Designing a minibinder against a response regulator

The target is a response regulator, and the surface the binder covers is a patch of helices and adjoining loops. Leucines and aromatic side chains make up much of it, alongside polar and charged residues.

Target sequence: MTRLLVVDDEQDIRYLYAAELTDEGYQVDTAGSGAEASQLLLEKEYDLLLLDIQMRGESGLQLLQKVVRDRKGLPVILCTAFNCYKDDFSSWLADAYVVKSSDLTELKTEVRRVLAKHKH

Starting binder, 67 residues long: SMTLEEQLQRARRLRAAGESDAALDALFRLLESLFRALESGEISEEEFRRFMREWRPVFKSWKRANQ

Backbone model:
């Protein structure tokens, strides 16, 4: 069963994403901070990381840096409220870039696409 | 603390010197600073896009080297 980690400091976002992705058939863990996420990454194997770039008090980019360095097979989708020019980021920072929305269609589509690319 | 321009110059020097871990740290600190500046309104979306277009080849080269 495919296991996802959702990292976002906003509880409402974590709950919404976890519920919707669980309904899609994924096993979903959540973390409210980079430190919590790092601990979970040590404890469990994940197939995809969903990461808020701009967490309060801690940058998701610091976690991304660690993941790129230390977990080279783990695909990452960046999520943010920031809504400009995601095409400028998706090919060089992470595997995809999704703008946070109450409509999770894009998120679900990108999760499926990225998992299919890294299924080897 | 260093300006965005100083951070850019530092990243270039570290990469040219072959210090890839230090250059990676400098690049991610720069990205953090750019996002914070955009969030606070210190820079506009147009300025942010301009920085990212200029520096995208450097970041892509680094990502390719780390795969």

Nothing here is measured in an experiment: structures and binding effects are all computational predictions. Each mutant is made from the best design so far, the reference, and its substitutions are kept only if it does better. Residues belong to the binder unless described as the target's.

1. What is the verdict on phenylalanine 28 to isoleucine with glutamate 45 to arginine? Prediction: detrimental. The substitutions sit in the second and third helices, respectively. Neither this mutant nor the starting binder can be placed reliably on the target, so contacts cannot explain the loss.

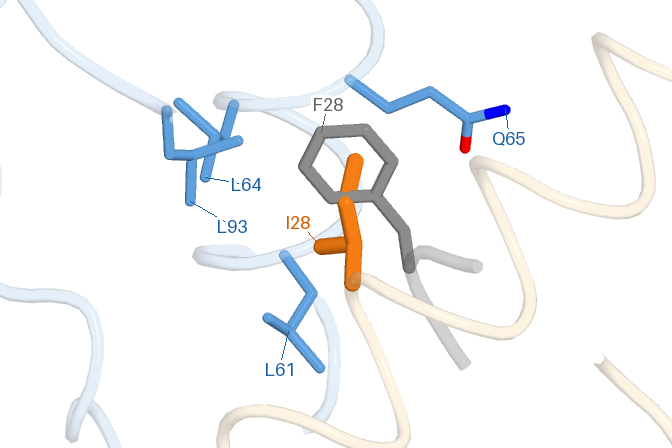
Phenylalanine 28 to isoleucine, with the old side chain gray, the new one orange, and target Leu61, Leu64, Gln65 and Leu93 blue. The close-ups each come from a single predicted structure, whose polar contacts are dashed; the description keeps to bonds found in a majority of the models.

2. Were the binder to carry tryptophan 62 to phenylalanine and lysine 63 to phenylalanine, how would it fare? Prediction: likely on par with the reference. The end of the third helix becomes more hydrophobic, but its placement on the target stays uncertain.

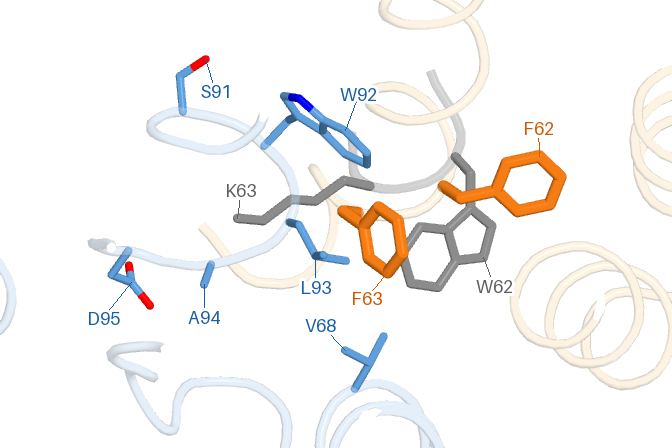
Tryptophan 62 and lysine 63, each to phenylalanine, near target Val68, Trp92 and Leu93.

3. What do glutamate 32 to isoleucine and arginine 49 to aspartate mean for target engagement? Prediction: probably weaker engagement. The second helix loses a negative charge and the third has a charge reversed. With no dependable model of either complex, the cause is unclear.

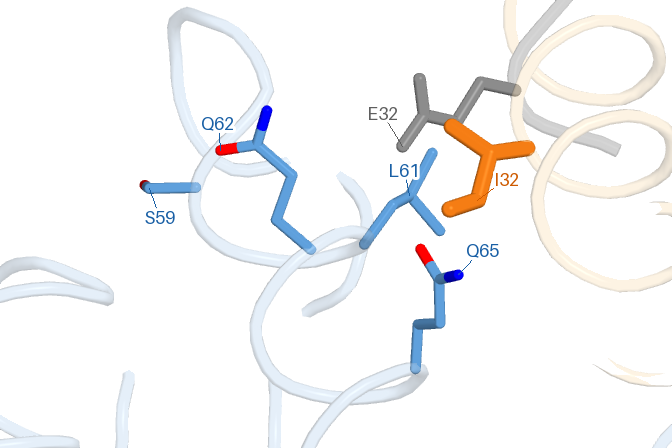
Glutamate 32 to isoleucine, near target Leu61, Gln62 and Gln65.

4. What is the verdict on leucine 24 to alanine with leucine 38 to phenylalanine? Prediction: neutral. In the mutant's second helix, Phe38 rests against target Phe82 and Cys84, while Ala24 only grazes target Gln65. These contacts bring no clear advantage, and the starting binder remains the reference.

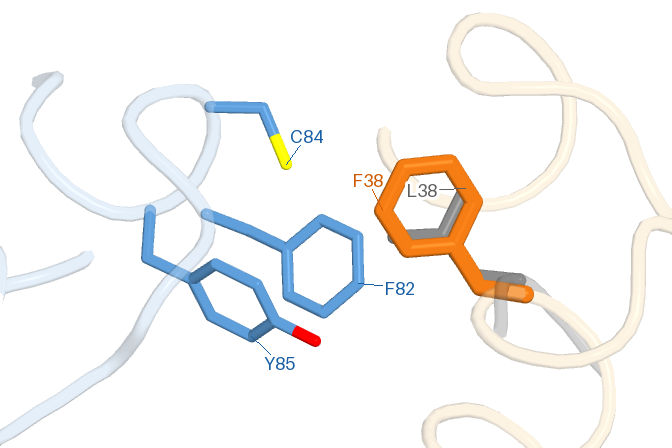
Leucine 38 to phenylalanine, near target Phe82, Cys84 and Tyr85.

5. How would the binder fare with serine 40 to asparagine and arginine 56 to valine? Prediction: likely far better than the reference. The binder now has a defined placement, with Val56 of the third helix against target Trp92, while Asn40 makes no lasting contact. A compact nonpolar group plausibly suits the tryptophan ring better than a long charged one, though neither substitution is tested alone. Both carry forward.

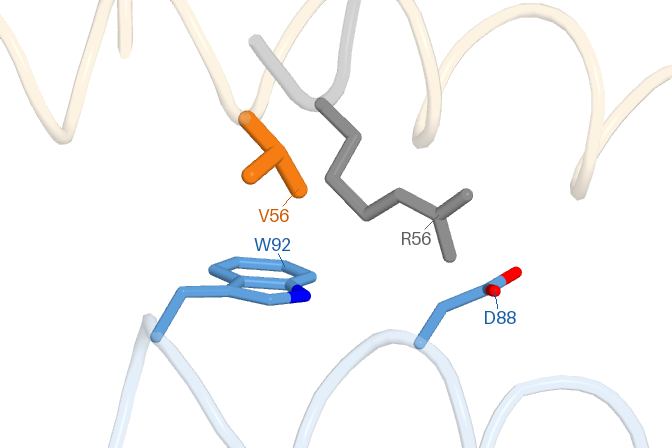
Arginine 56 to valine, near target Asp88 and Trp92.

6. What do aspartate 25 to tyrosine and valine 56 to phenylalanine mean for engagement? Prediction: probably much weaker engagement. In the reference, Asp25 forms a hydrogen bond with target Gln65 and a salt bridge with target Arg69. The mutant cannot be placed reliably, perhaps because it loses that pairing or because phenylalanine is too bulky beside target Trp92.

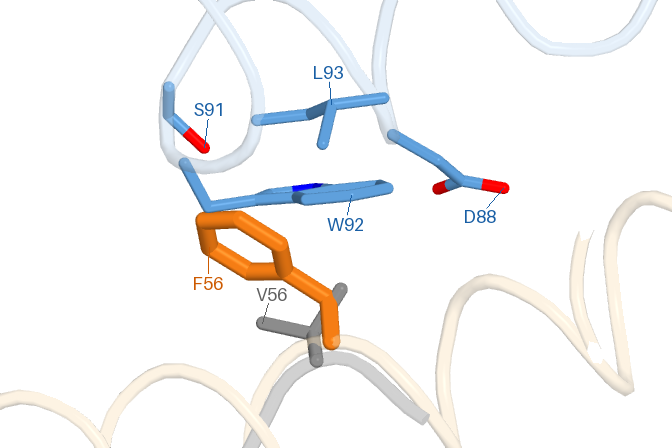
Valine 56 to phenylalanine, overlaid on the reference pose near target Asp88, Trp92 and Leu93.

7. What is the verdict on phenylalanine 35 to methionine with arginine 49 to lysine? Prediction: beneficial. Met35 meets the same target residues as the ring it replaces (Ile53, Leu61, Tyr85 and Phe89), and its flexible chain may fit them more easily. Position 49 trades a hydrogen bond to the backbone of target Cys84 for a salt bridge with target Asp88. Glu39 also gains a hydrogen bond to target Tyr85. This mutant becomes the reference.

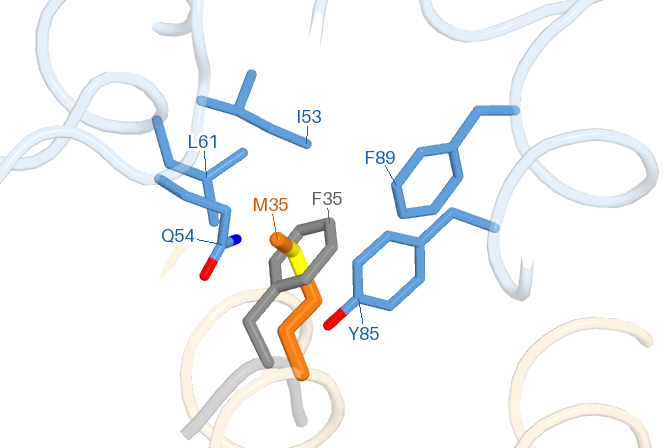
Phenylalanine 35 to methionine, near target Ile53, Leu61, Tyr85 and Phe89.

8. How would the binder fare with glutamate 32 to valine and phenylalanine 48 to serine? Prediction: likely worse than the reference. Val32 keeps contact with target Leu61 and adds target Glu58. Ser48 hydrogen-bonds to target Tyr85 but lacks the ring that covers target Tyr85 and Asp88. Despite some new packing nearby, the Lys49 salt bridge, the Glu39 hydrogen bond and Met35's contact with target Phe89 disappear, which may account for the loss.

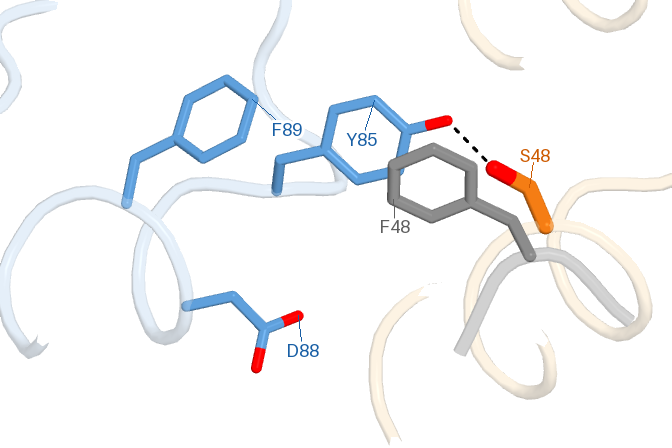
Phenylalanine 48 to serine, near target Tyr85, Asp88 and Phe89.

9. What do lysine 49 to histidine and phenylalanine 59 to glutamate mean for engagement? Prediction: probably much weaker engagement. His49 holds target Asp88 by a hydrogen bond in place of the salt bridge. Glu59 gives up the ring's contacts with target Val68 and Leu93, as one might expect of a carboxylate facing nonpolar side chains.

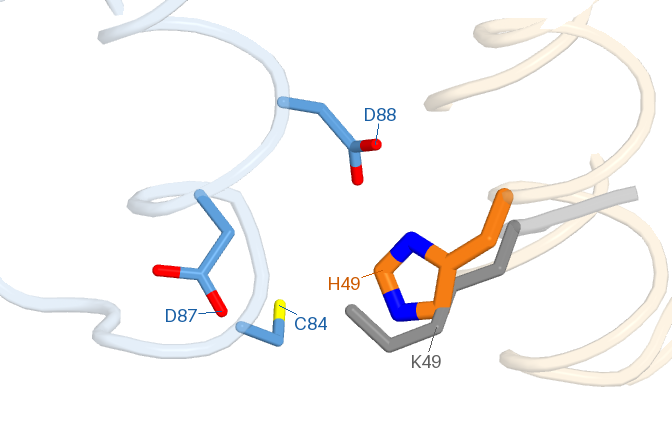
Lysine 49 to histidine, near target Cys84, Asp87 and Asp88.

10. What is the verdict on lysine 63 to leucine with glutamine 67 to isoleucine? Prediction: detrimental. Position 63 still only brushes the target, and the terminal residue still lies against target Lys72, so local contacts explain little. Farther off, Met35 loses target Phe89 and Lys49 loses its salt bridge.

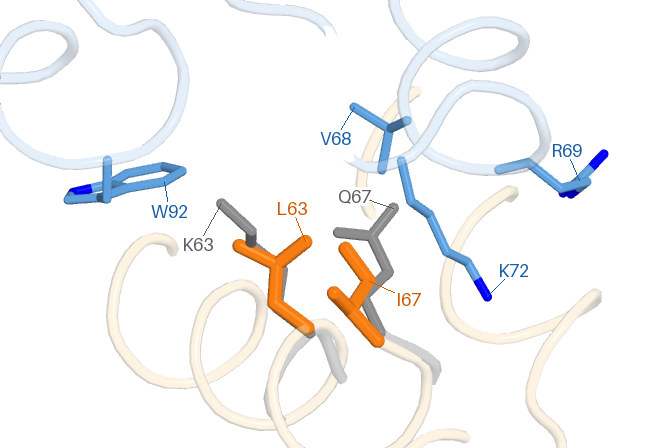
Lysine 63 to leucine and glutamine 67 to isoleucine, near target Val68, Lys72 and Trp92.

11. How would the binder fare with aspartate 25 to asparagine and phenylalanine 28 to valine? Prediction: likely far worse than the reference. No reliable complex emerges. Asp25 hardly reaches target Gln65 in this reference, whereas Phe28 lies across target Leu61, Leu64, Gln65 and Leu93. Shrinking Phe28 is therefore the likelier cause.

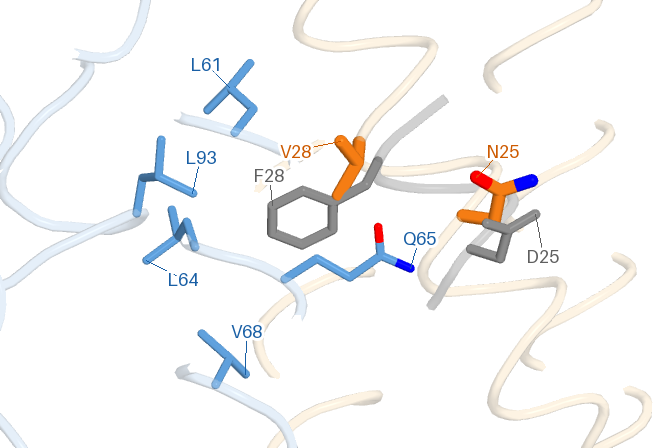
Aspartate 25 to asparagine and phenylalanine 28 to valine, near target Leu61, Leu64, Gln65 and Leu93.

12. What do methionine 35 to phenylalanine and valine 56 to lysine mean for engagement? Prediction: probably much weaker engagement. The binder's placement becomes uncertain. Phe35 is compatible with a defined complex in mutant 5, so suspicion falls on the charge beside target Trp92, though both substitutions may contribute.

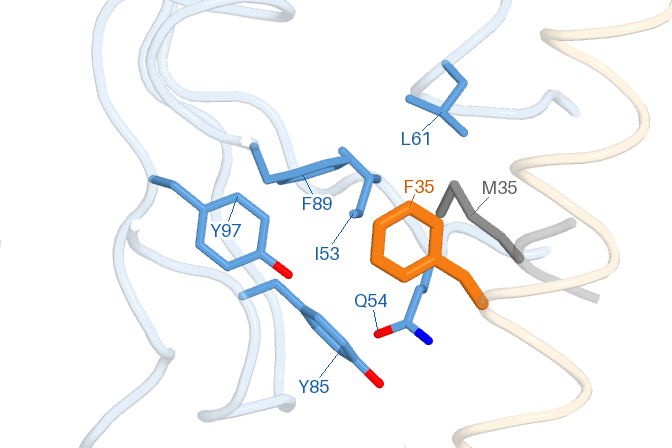
Methionine 35 to phenylalanine, near target Ile53, Leu61, Tyr85 and Phe89.

13. What is the verdict on aspartate 25 to leucine with lysine 49 to glutamate? Prediction: strongly detrimental. This mutant has no settled position on the target. Glu49 would plausibly repel target Asp88, the lysine's partner, although a cost from Leu25 cannot be excluded.

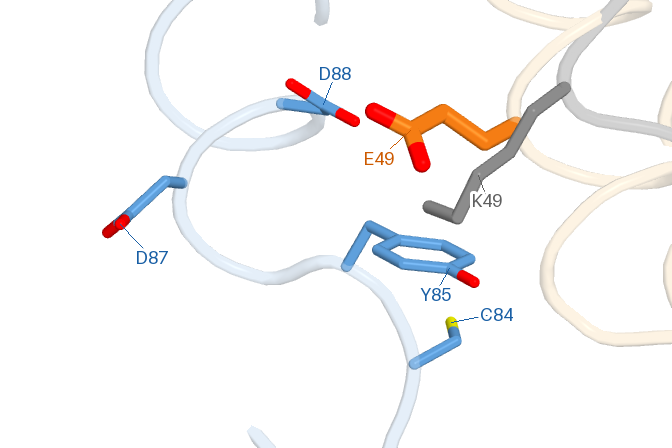
Lysine 49 to glutamate, near target Tyr85, Asp87 and Asp88.

14. How would the binder fare with glutamate 32 to alanine and methionine 52 to phenylalanine? Prediction: likely better than the reference. Phe52 keeps the methionine's contacts with target Asp88 and Phe89 and also reaches target Trp92, extending an aromatic cluster. Position 32 shifts from target Leu61 to target Glu58, which gains a salt bridge with Arg36, perhaps because a competing negative charge is gone. Both substitutions enter the reference.

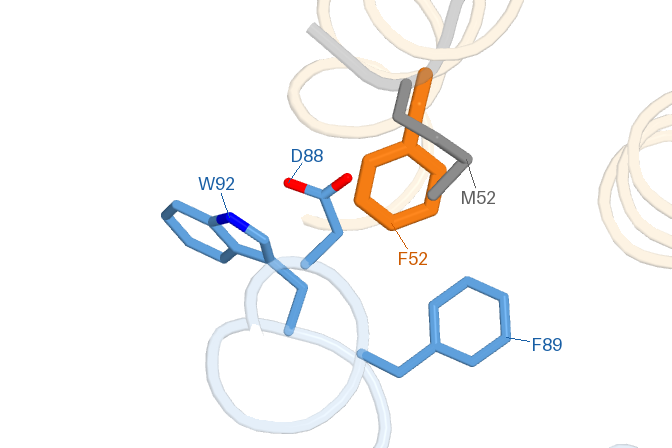
Methionine 52 to phenylalanine, near target Asp88, Phe89 and Trp92.

15. What do leucine 24 to aspartate and phenylalanine 59 to serine mean for engagement? Prediction: probably much weaker engagement. In the reference, Leu24 leans on target Gln65 and Arg69, and Phe59 covers target Val68. Short polar side chains presumably cannot replace that packing, and the mutant finds no dependable placement.

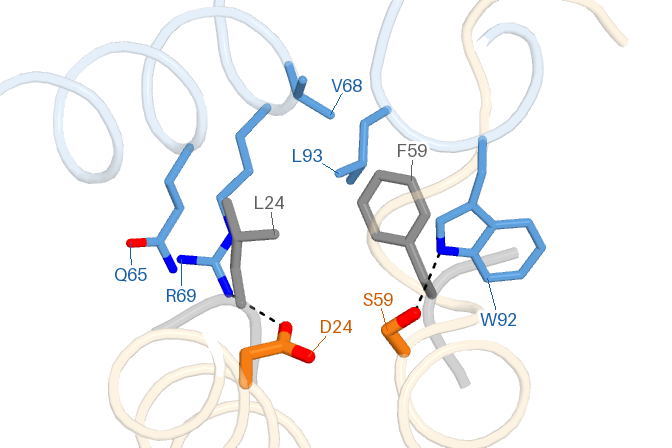
Leucine 24 to aspartate and phenylalanine 59 to serine, near target Gln65, Val68 and Arg69.

16. What is the verdict on alanine 32 to glutamate with methionine 35 to leucine? Prediction: strongly detrimental. Glu32 returns to target Leu61. Leu35 also touches that residue but misses target Ile53, Tyr85 and Phe89, suggesting that a shorter, branched chain lacks the reach. Glu39 loses its bond to target Tyr85, Lys49 its salt bridge, and Phe52 its contact with target Trp92.

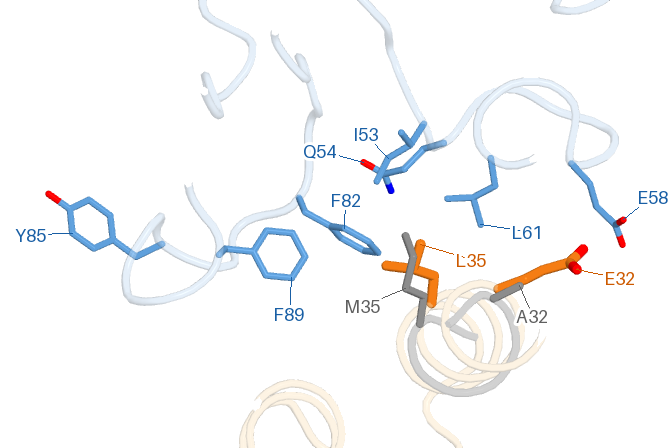
Alanine 32 to glutamate and methionine 35 to leucine, near target Ile53, Glu58, Leu61 and Tyr85.

17. How would the binder fare with alanine 32 to methionine and phenylalanine 59 to methionine? Prediction: likely far worse than the reference. Met32 adds contacts with target Leu61 and Gln62, and Lys63 bonds to the backbone of target Trp92. Yet Met59 only skims target Val68, Trp92 and Leu93, Met35 loses target Phe89, and Glu39 loses its hydrogen bonds to target Gln54 and Tyr85. The losses apparently outweigh the gains.

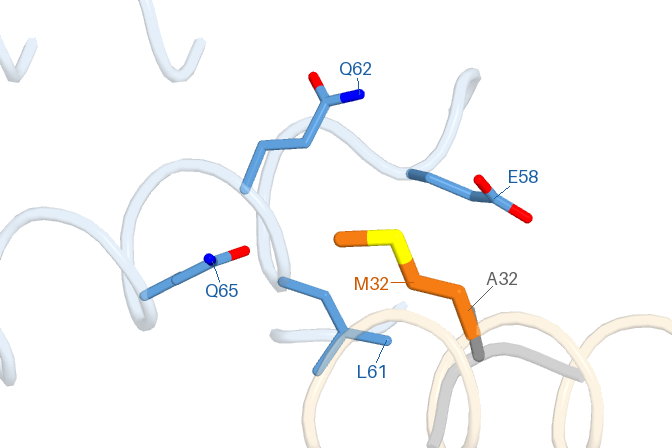
Alanine 32 to methionine, near target Glu58, Leu61 and Gln62.

18. What do glutamine 9 to glutamate and alanine 23 to leucine mean for engagement? Prediction: probably weaker engagement. These positions, in the first and second helices, make no lasting target contact before or after. The Lys49 salt bridge is lost, but the contacts do not show why.

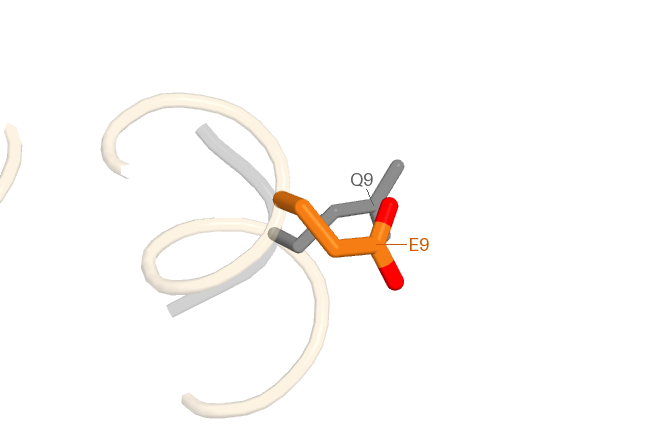
Glutamine 9 to glutamate, with no target residue close enough to draw.

19. What is the verdict on methionine 35 to phenylalanine with valine 56 to lysine in the current reference? Prediction: detrimental. Unlike mutant 12, this one keeps a defined placement. Phe35 trades target Tyr85 for target Phe82, Glu39 loses its bond to that tyrosine, and Leu31 loses target Phe89. Lys56 still touches target Trp92 and now pairs with target Asp88, but Lys49 loses that partner, so the new salt bridge seems merely to replace the old.

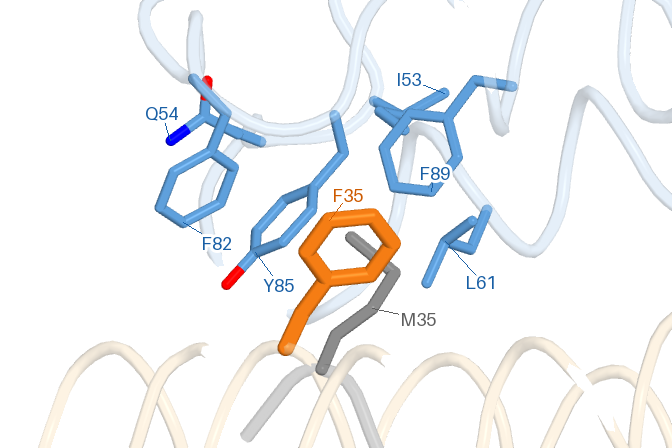
Methionine 35 to phenylalanine, near target Ile53, Leu61, Phe82, Tyr85 and Phe89.

The best design overall is mutant 14, which has a confidently modelled interface and is predicted to do far better than the start. It carries Ala32, Met35, Asn40, Lys49, Phe52 and Val56.

Final sequence: SMTLEEQLQRARRLRAAGESDAALDALFRLLASLMRALENGEISEEEFKRFFREWVPVFKSWKRANQ

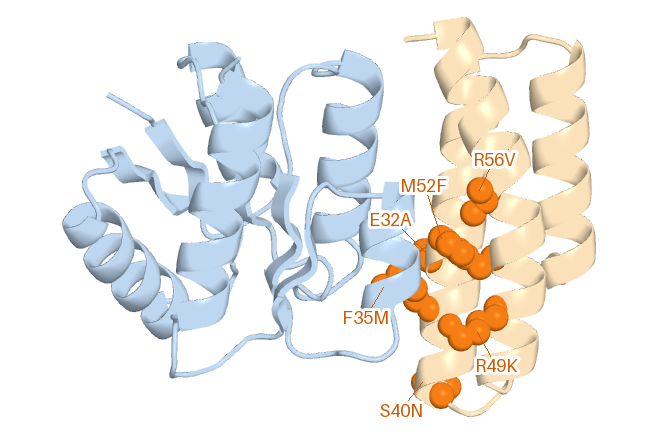
The final complex, with the target pale blue, the binder pale orange, and side chains that differ from the start as orange spheres.

What does this target want? The predictions favor a nonpolar face built from the binder's second and third helices. On the second, they favor a large ring at 28 against target Leu61 and Leu64, supported by Leu24 and Leu31, and a long, flexible methionine at 35 among target Ile53, Leu61, Tyr85 and Phe89. On the third, they favor aromatic rings at 48 and 52 along target Tyr85, Phe89 and Trp92, a compact valine at 56, and another ring at 59 over target Val68.

Around this core, the predictions favor a small residue at 32 and matched polar partners: Arg36 with target Glu58, Glu39 with target Gln54 and Tyr85, and Lys49 with target Asp88. They disfavor removing the rings at 28, 48 or 59, shortening Met35, placing bulk or charge at 56, and making 49 acidic. Because the substitutions all come in pairs, each preference for a single position remains an inference.